# Side-chain recognition between a minibinder and the AFT9-1 carrier domain

The target is the carrier domain of the highly reducing polyketide synthase AFT9-1 from Alternaria alternata.

Target sequence: TRDFEKISQLMALWIGEKVANLVAADASEVDLGSSIADFYVDSLIIIELRNWINRELQASIFIPETMESQNLLSLGAKVASRS

Starting binder sequence: MSEEEKEALKERLRADFLAKAERARLGLIQIRAEAENGLPPEVVEALLEFNEAVYPRHVRLFEQGWREVDAQ

Here is the predicted structure of the unmutated complex.
């Protein structure tokens, strides 16, 4: 629905901002079509992101889902569906 | 670019590379902790492979940056 799409976009933006902060990148450059791989993340960031999503967004996301998501919007949709 | 400016940029490149190498080392420690806490073996293997691939990527970026500074 439109509500789910808006929540998914909000989750994607929050996740993107978190990733940018973890890699010390400019959060204003975040594009929802970007993948996590576009940020040059390492394994520590992958694990910390999963933990942050579980804790702060209250969604049970698994490490492969953070590693393999096509883009921030698709990850945000998964988070929204499990929050 | 002066030789002094080139050396300053190279010092930054060196420091950035060493910092990323340290994060790769810490990554191995954290992956082991996740395995001890029940992370499935195939996920552990994928993280170890990802963590190992990070180092060659950083080496390539470091060497590219070094060549670009020398070309100035």
């Amino acid at each position: 629905t439109r509500d789910f799409e808006k929540i998914s976009q909000l989750m994607a933006l929050w996740i993107g901002e978190k990733v940018a902060n973890l890699v010390a990148a400019d959060a204003s450059e975040v594009d929802l079509g970007s993948s996590i791989a576009d940020f040059y993340v390492d394994s520590l960031i992958i694990i910390e992101l999963r933990n942050w999503i579980n804790r702060e967004l209250q969604a049970s996301i698994f490490i492969p889902e953070t590693m393999e998501s096509q883009n921030l919007l698709s990850l945000g949709a998964k988070v929204a569906s499990r929050s | 670019m002066s030789e002094e400016e080139k050396e300053a940029l190279k010092e930054r490149l060196r420091a950035d590379f060493l910092a990323k190498a340290e994060r790769a080392r810490l990554g191995l420690i954290q992956i082991r902790a996740e395995a001890e806490n029940g992370l499935p073996p195939e996920v552990v293997e994928a993280l170890l492979e990802f963590n190992e691939a990070v180092y060659p990527r950083h080496v390539r970026l470091f060497e590219q940056g070094w060549r670009e500074v020398d070309a100035q």

All structures here are predicted, and every verdict on binding is computed from them rather than measured.

## Trial 1: G27F

G27F makes the binder far less likely to bind, by the model. Gly27, in the binder's first helix, only grazes target Leu44, and with phenylalanine there the binder cannot be placed reliably. Glycine probably allows a close approach that an aromatic ring obstructs. The starting design remains the baseline.

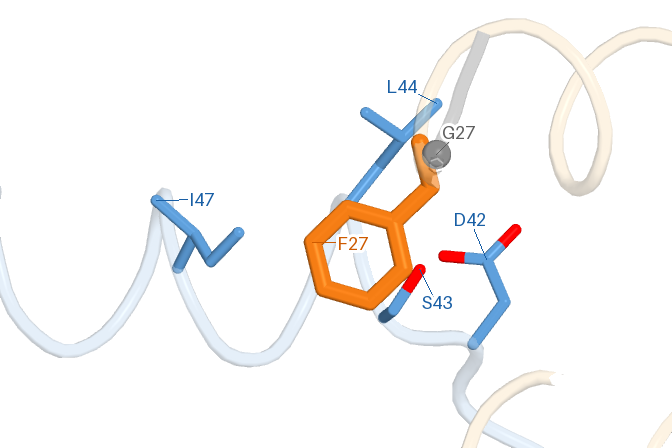
G27F overlaid on the baseline pose near target Ser43, Leu44 and Ile47, with the old side chain in gray, the new one in orange and target residues in blue. Dashes in these pictures mark polar contacts in a single prediction; the discussion ignores those that don't recur across predictions.

## Trial 2: R23K

R23K is predicted to be very damaging. Arg23, in the binder's first helix, forms a salt bridge with target Asp42 and rests against target Leu44. Lysine keeps the positive charge, yet the variant has no dependable bound arrangement. This suggests that arginine's reach or its broad, hydrogen-bonding guanidinium group matters, and the baseline keeps it.

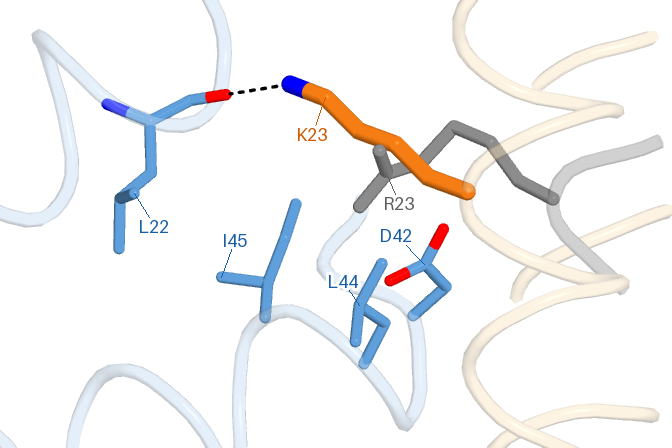
R23K beside target Asp42, Leu44 and Ile45.

## Trial 3: A46L

A46L is predicted to be tolerated, with essentially no change. Ala46, in the binder's second helix, just reaches target Met67, whereas leucine lies against both Pro64 and Met67 of the target. The nonpolar side chain suits these neighbours, but the added contact brings no evident benefit, and the mutation is not carried forward.

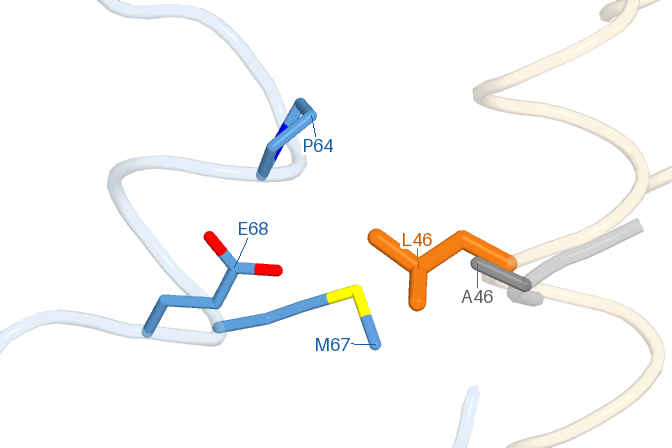
A46L with target Pro64, Met67 and Glu68.

## Trial 4: G27S and V43F

Together, G27S and V43F are predicted to be harmful. In the baseline, binder Gly27 skims target Leu44, and Val43 in the binder's second helix sits against target Ile63 and Pro64. Both mutations add bulk, and the variant's placement is uncertain. Crowding at either site could be responsible, and neither mutation is kept.

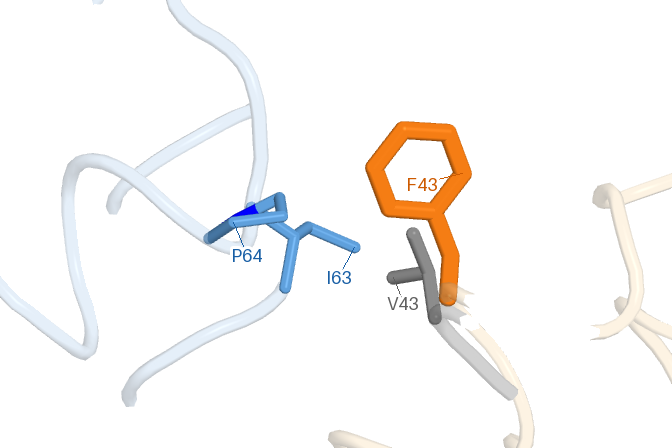
V43F superimposed on the baseline pose beside target Ile63 and Pro64.

## Trial 5: V43M and F50S

With V43M and F50S, the model finds binding much less likely. Binder Val43 meets target Ile63 and Pro64, while Phe50, further along the same helix, spreads across target Val41, Asp42, Ser43 and Met67. No convincing complex emerges for the variant. A small polar serine plausibly fails to replace the ring's broad surface, although methionine may contribute to the loss. The baseline stands.

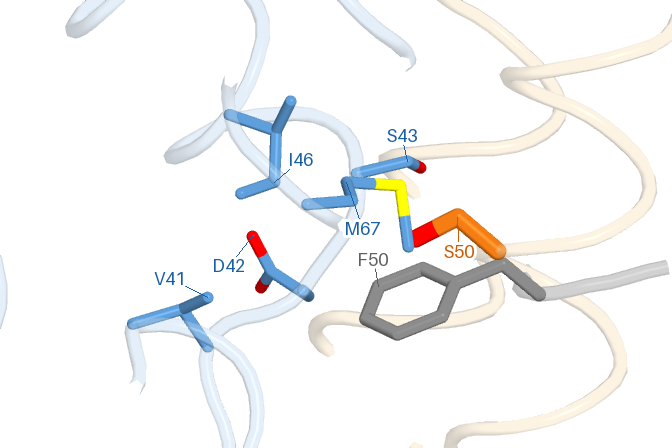
F50S among target Val41, Asp42, Ser43, Ile46 and Met67.

## Trial 6: L47R

L47R is predicted to be severely harmful and is set aside. Leu47, in the binder's second helix, nestles against a hydrophobic patch made of target Ile47, Ile63 and Met67. The arginine variant cannot be positioned with confidence, probably because its charged group would have to shed water in largely nonpolar surroundings.

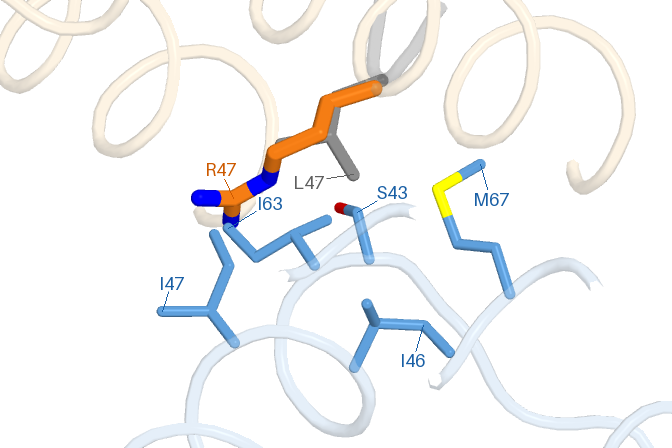
L47R laid onto the baseline pose near target Ile46, Ile47, Ile63 and Met67.

## Trial 7: I31R

I31R leaves the design far less likely to bind in the model. Ile31, in the binder's first helix, makes only glancing contact with target Ser43 and Ile47, and arginine gives no trustworthy complex. Such light contacts do not explain so large a loss, though a long, charged side chain may be hard to accommodate here. Isoleucine stays.

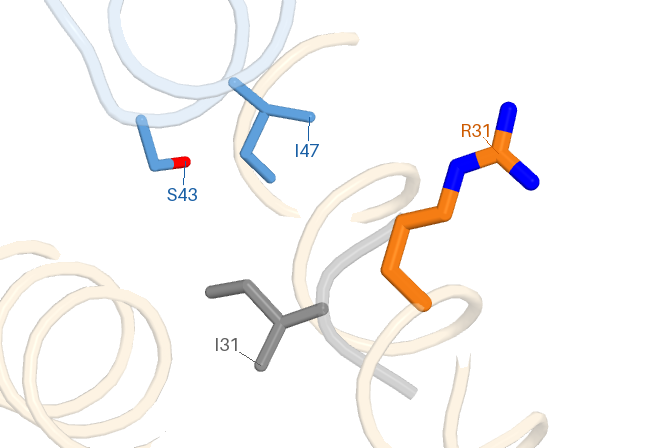
I31R overlaid on the baseline pose next to target Ser43 and Ile47.

## Trial 8: R23I

The prediction for R23I is that it is damaging. Isoleucine could in principle preserve binder Arg23's nonpolar contact with target Leu44, but it cannot form the salt bridge to target Asp42. The variant's position is unresolved, so the missing charge pair is an inferred cause. The baseline is unchanged.

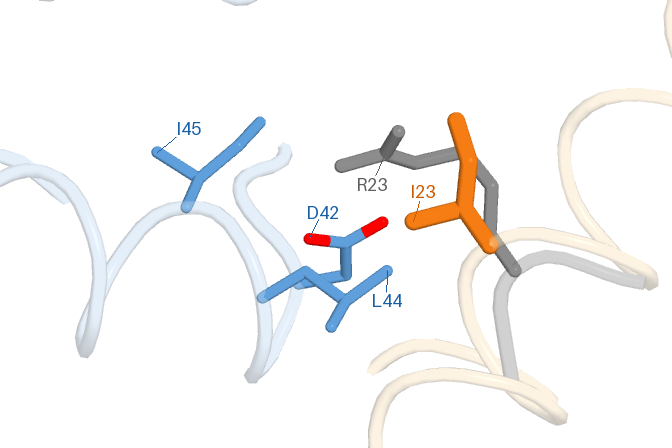
R23I placed on the baseline pose with target Asp42, Leu44 and Ile45.

## Trial 9: R23L

R23L is predicted to be strongly harmful and is also dropped. Leucine likewise offers target Asp42 no polar partner, and the bound geometry is again uncertain. With lysine and two hydrophobic residues all faring worse, binder position 23 appears to need arginine's particular combination of charge and shape.

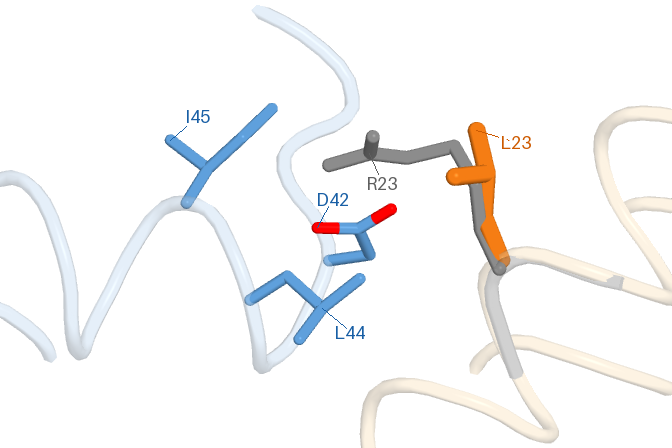
R23L superimposed on the baseline pose near target Asp42, Leu44 and Ile45.

## Trial 10: E34L and R57L

Combining E34L with R57L makes binding far less likely, by the model. Glu34, in the binder's first helix, touches target Ile47 and forms a salt bridge with target Arg50. Arg57, in its second helix, leans on target Tyr40. The leucines remove both charges, and no reliable complex results. Their effects cannot be separated, and neither is retained.

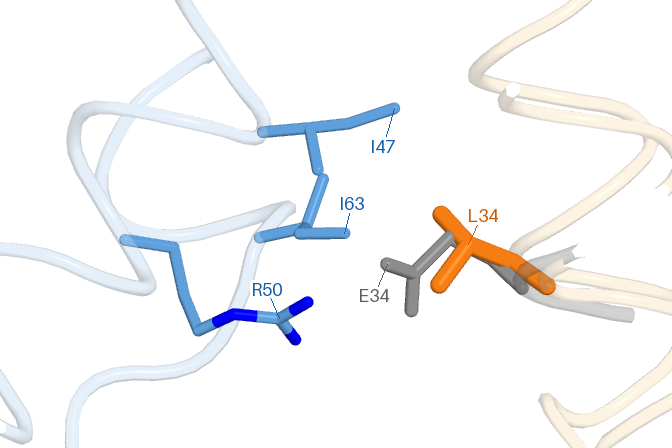
E34L on the baseline pose beside target Ile47, Arg50 and Ile63.

## Trial 11: E34F and R57L

E34F paired with R57L is predicted to be very damaging. Phenylalanine cannot reproduce binder Glu34's salt bridge to target Arg50, and leucine has less reach toward target Tyr40 than binder Arg57 does. The variant has no well-defined placement. Because this trial and the previous one share R57L, that mutation could account for both losses, as could removing the glutamate. The baseline holds.

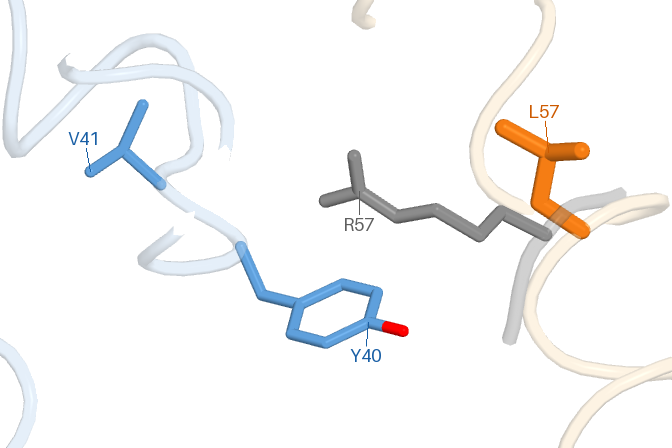
R57L overlaid on the baseline pose near target Tyr40 and Val41.

## Trial 12: V43E

V43E is predicted to be highly advantageous. Binder Val43 offers only nonpolar contact with target Ile63 and Pro64. Glutamate keeps both neighbours, adds target Phe62, forms a salt bridge with target Arg50 and accepts a hydrogen bond from the backbone of target Ile63. The gain plausibly arises because its methylene groups preserve the packing while its carboxylate engages polar partners that valine cannot.

Elsewhere, binder Leu47 trades target Met67 for Ile46, binder Leu26 leaves target Leu44, and binder Glu34 loses its own bridge to target Arg50. The V43E variant becomes the baseline.

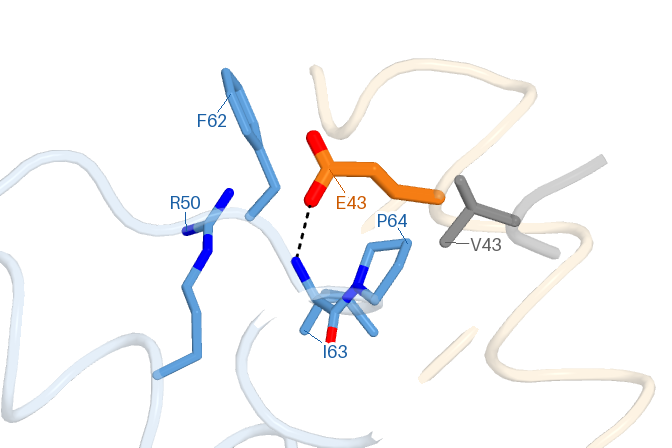
V43E with target Arg50, Phe62, Ile63 and Pro64.

## Trial 13: A33K

A33K is predicted to be harmless, leaving the design about level with the new baseline. Neither alanine nor lysine at this site in the binder's first helix makes lasting contact with the target. A contact appears between binder Leu61 and target Tyr40 without a clear benefit, and the baseline stays as it is.

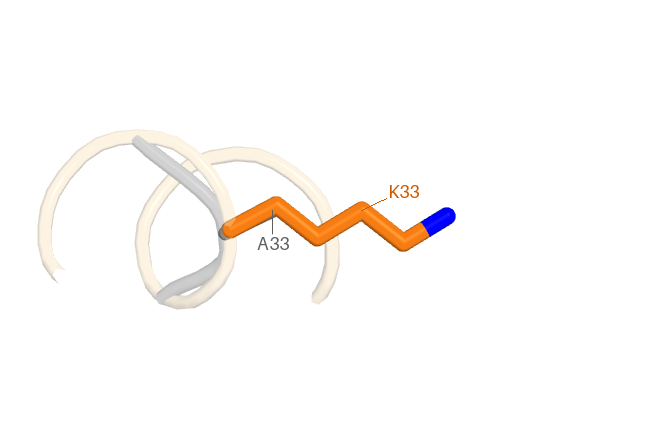
A33K, with no target residue near enough to be drawn.

## Trial 14: I31K

With I31K, the binder is much less likely to bind, according to the model. Binder Ile31 only brushes target Ser43 and Ile47, yet lysine, like arginine before it, leaves the complex poorly defined. The two results suggest that long, positive side chains are unsuitable here, perhaps because isoleucine supports the binder's own packing. The mutation is discarded.

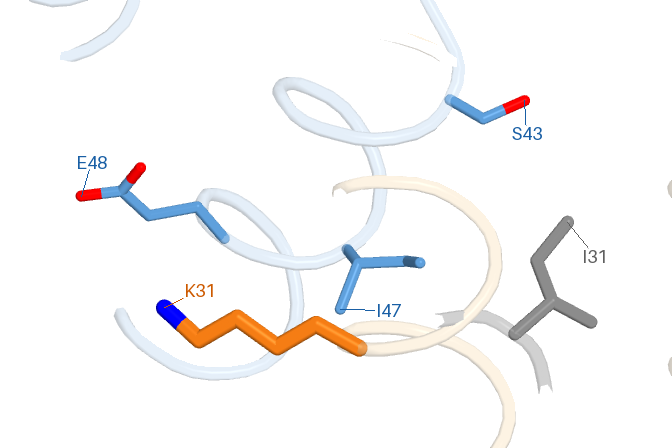
I31K laid onto the baseline pose near target Ser43, Ile47 and Glu48.

## Trial 15: L47K and R57M

L47K and R57M together are predicted to be severely damaging. In the baseline, binder Leu47 lies against target Ile46, Ile47 and Ile63, and binder Arg57 against target Tyr40. The variant yields no credible arrangement. A charge among three isoleucines is a likely cause, consistent with L47R, but the share due to R57M is unknown. Neither mutation is kept.

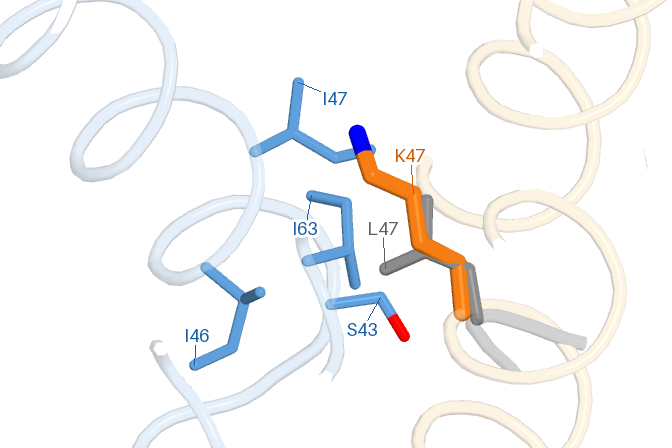
L47K superimposed on the baseline pose among target Ser43, Ile46, Ile47 and Ile63.

## Trial 16: A24N and A33K

A24N combined with A33K is predicted to be helpful. Both sites lie in the binder's first helix, and neither touches the target consistently before or after mutation, so the contacts do not explain the gain. Since A33K alone makes little difference, the result points to A24N, acting either by itself or with the lysine. Both join V43E in the baseline.

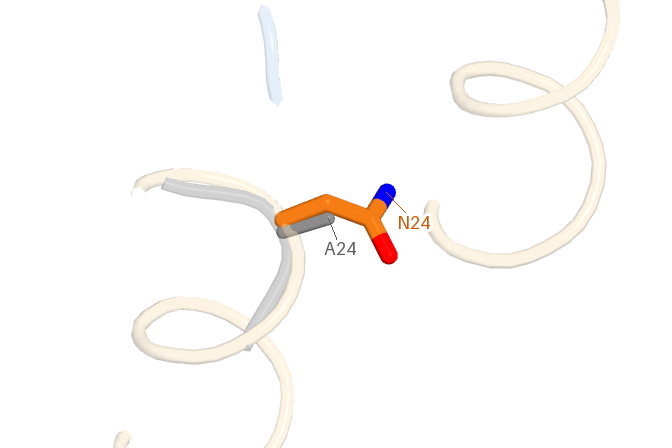
A24N, with no target residue close enough to appear.

## Trial 17: H58D

H58D makes the design more likely to bind, by the model, and is carried forward. Neither histidine nor aspartate at this site in the binder's second helix engages the target steadily. However, the adjacent binder Arg57 gains a hydrogen bond to the backbone of target Tyr40. Aspartate may therefore act indirectly, by helping to orient its positively charged neighbour.

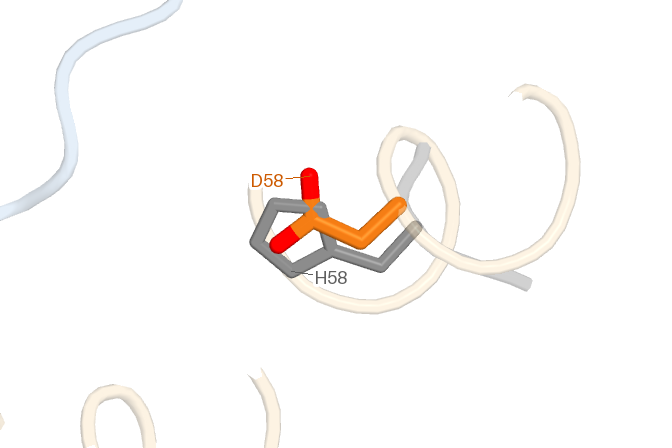
H58D, with no target residue within drawing range.

## The final design and what the target favors

The best design carries A24N, A33K, V43E and H58D. By the model it is far more likely to bind than the starting design, and its interface is predicted with confidence.

Final binder sequence: MSEEEKEALKERLRADFLAKAERNRLGLIQIRKEAENGLPPEEVEALLEFNEAVYPRDVRLFEQGWREVDAQ

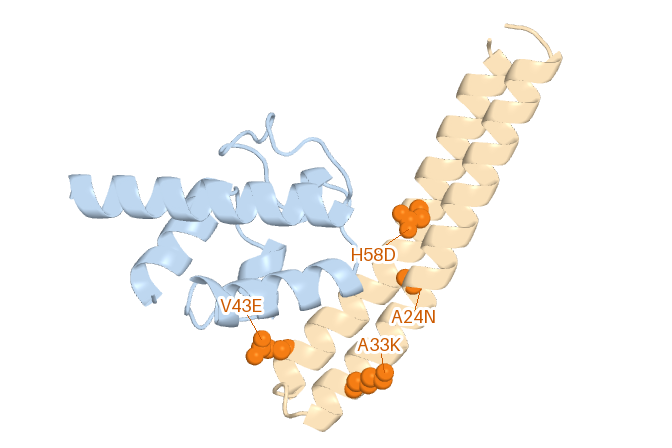
The whole final complex, with the target in pale blue, the binder in pale orange and the side chains that differ from the start as orange spheres.

The predictions favor a hydrophobic centre flanked by specific polar pairs. Binder Leu47 covers target Ile46, Ile47 and Ile63, while the ring of binder Phe50 spans target Val41, Asp42, Ser43, Ile46 and Met67. Binder Gln30 extends the packing to target Leu44 and Ile47, and binder Leu39 to target Ile63.

Among the polar positions, the best supported choices are binder Arg23, opposite target Asp42, and binder Glu43, which engages target Arg50 and the backbone of target Ile63. Binder Glu34 also pairs with target Arg50 in the final complex. Binder Asn51 hydrogen-bonds to target Ser43, and binder Arg57 to the backbone of target Tyr40 and Val41, although no trial isolates these last three binder residues. Away from direct contact, the predictions favor binder Asp58, and Asn24 alongside Lys33.

They disfavor a bulky ring in place of binder Gly27, long positive side chains at binder positions 31 and 47, and lysine or aliphatic substitutes for binder Arg23. Extra nonpolar contact at binder position 46 brings no clear predicted benefit, whereas the largest gain comes from a side chain that keeps its packing while also meeting a target charge and a backbone hydrogen-bond donor.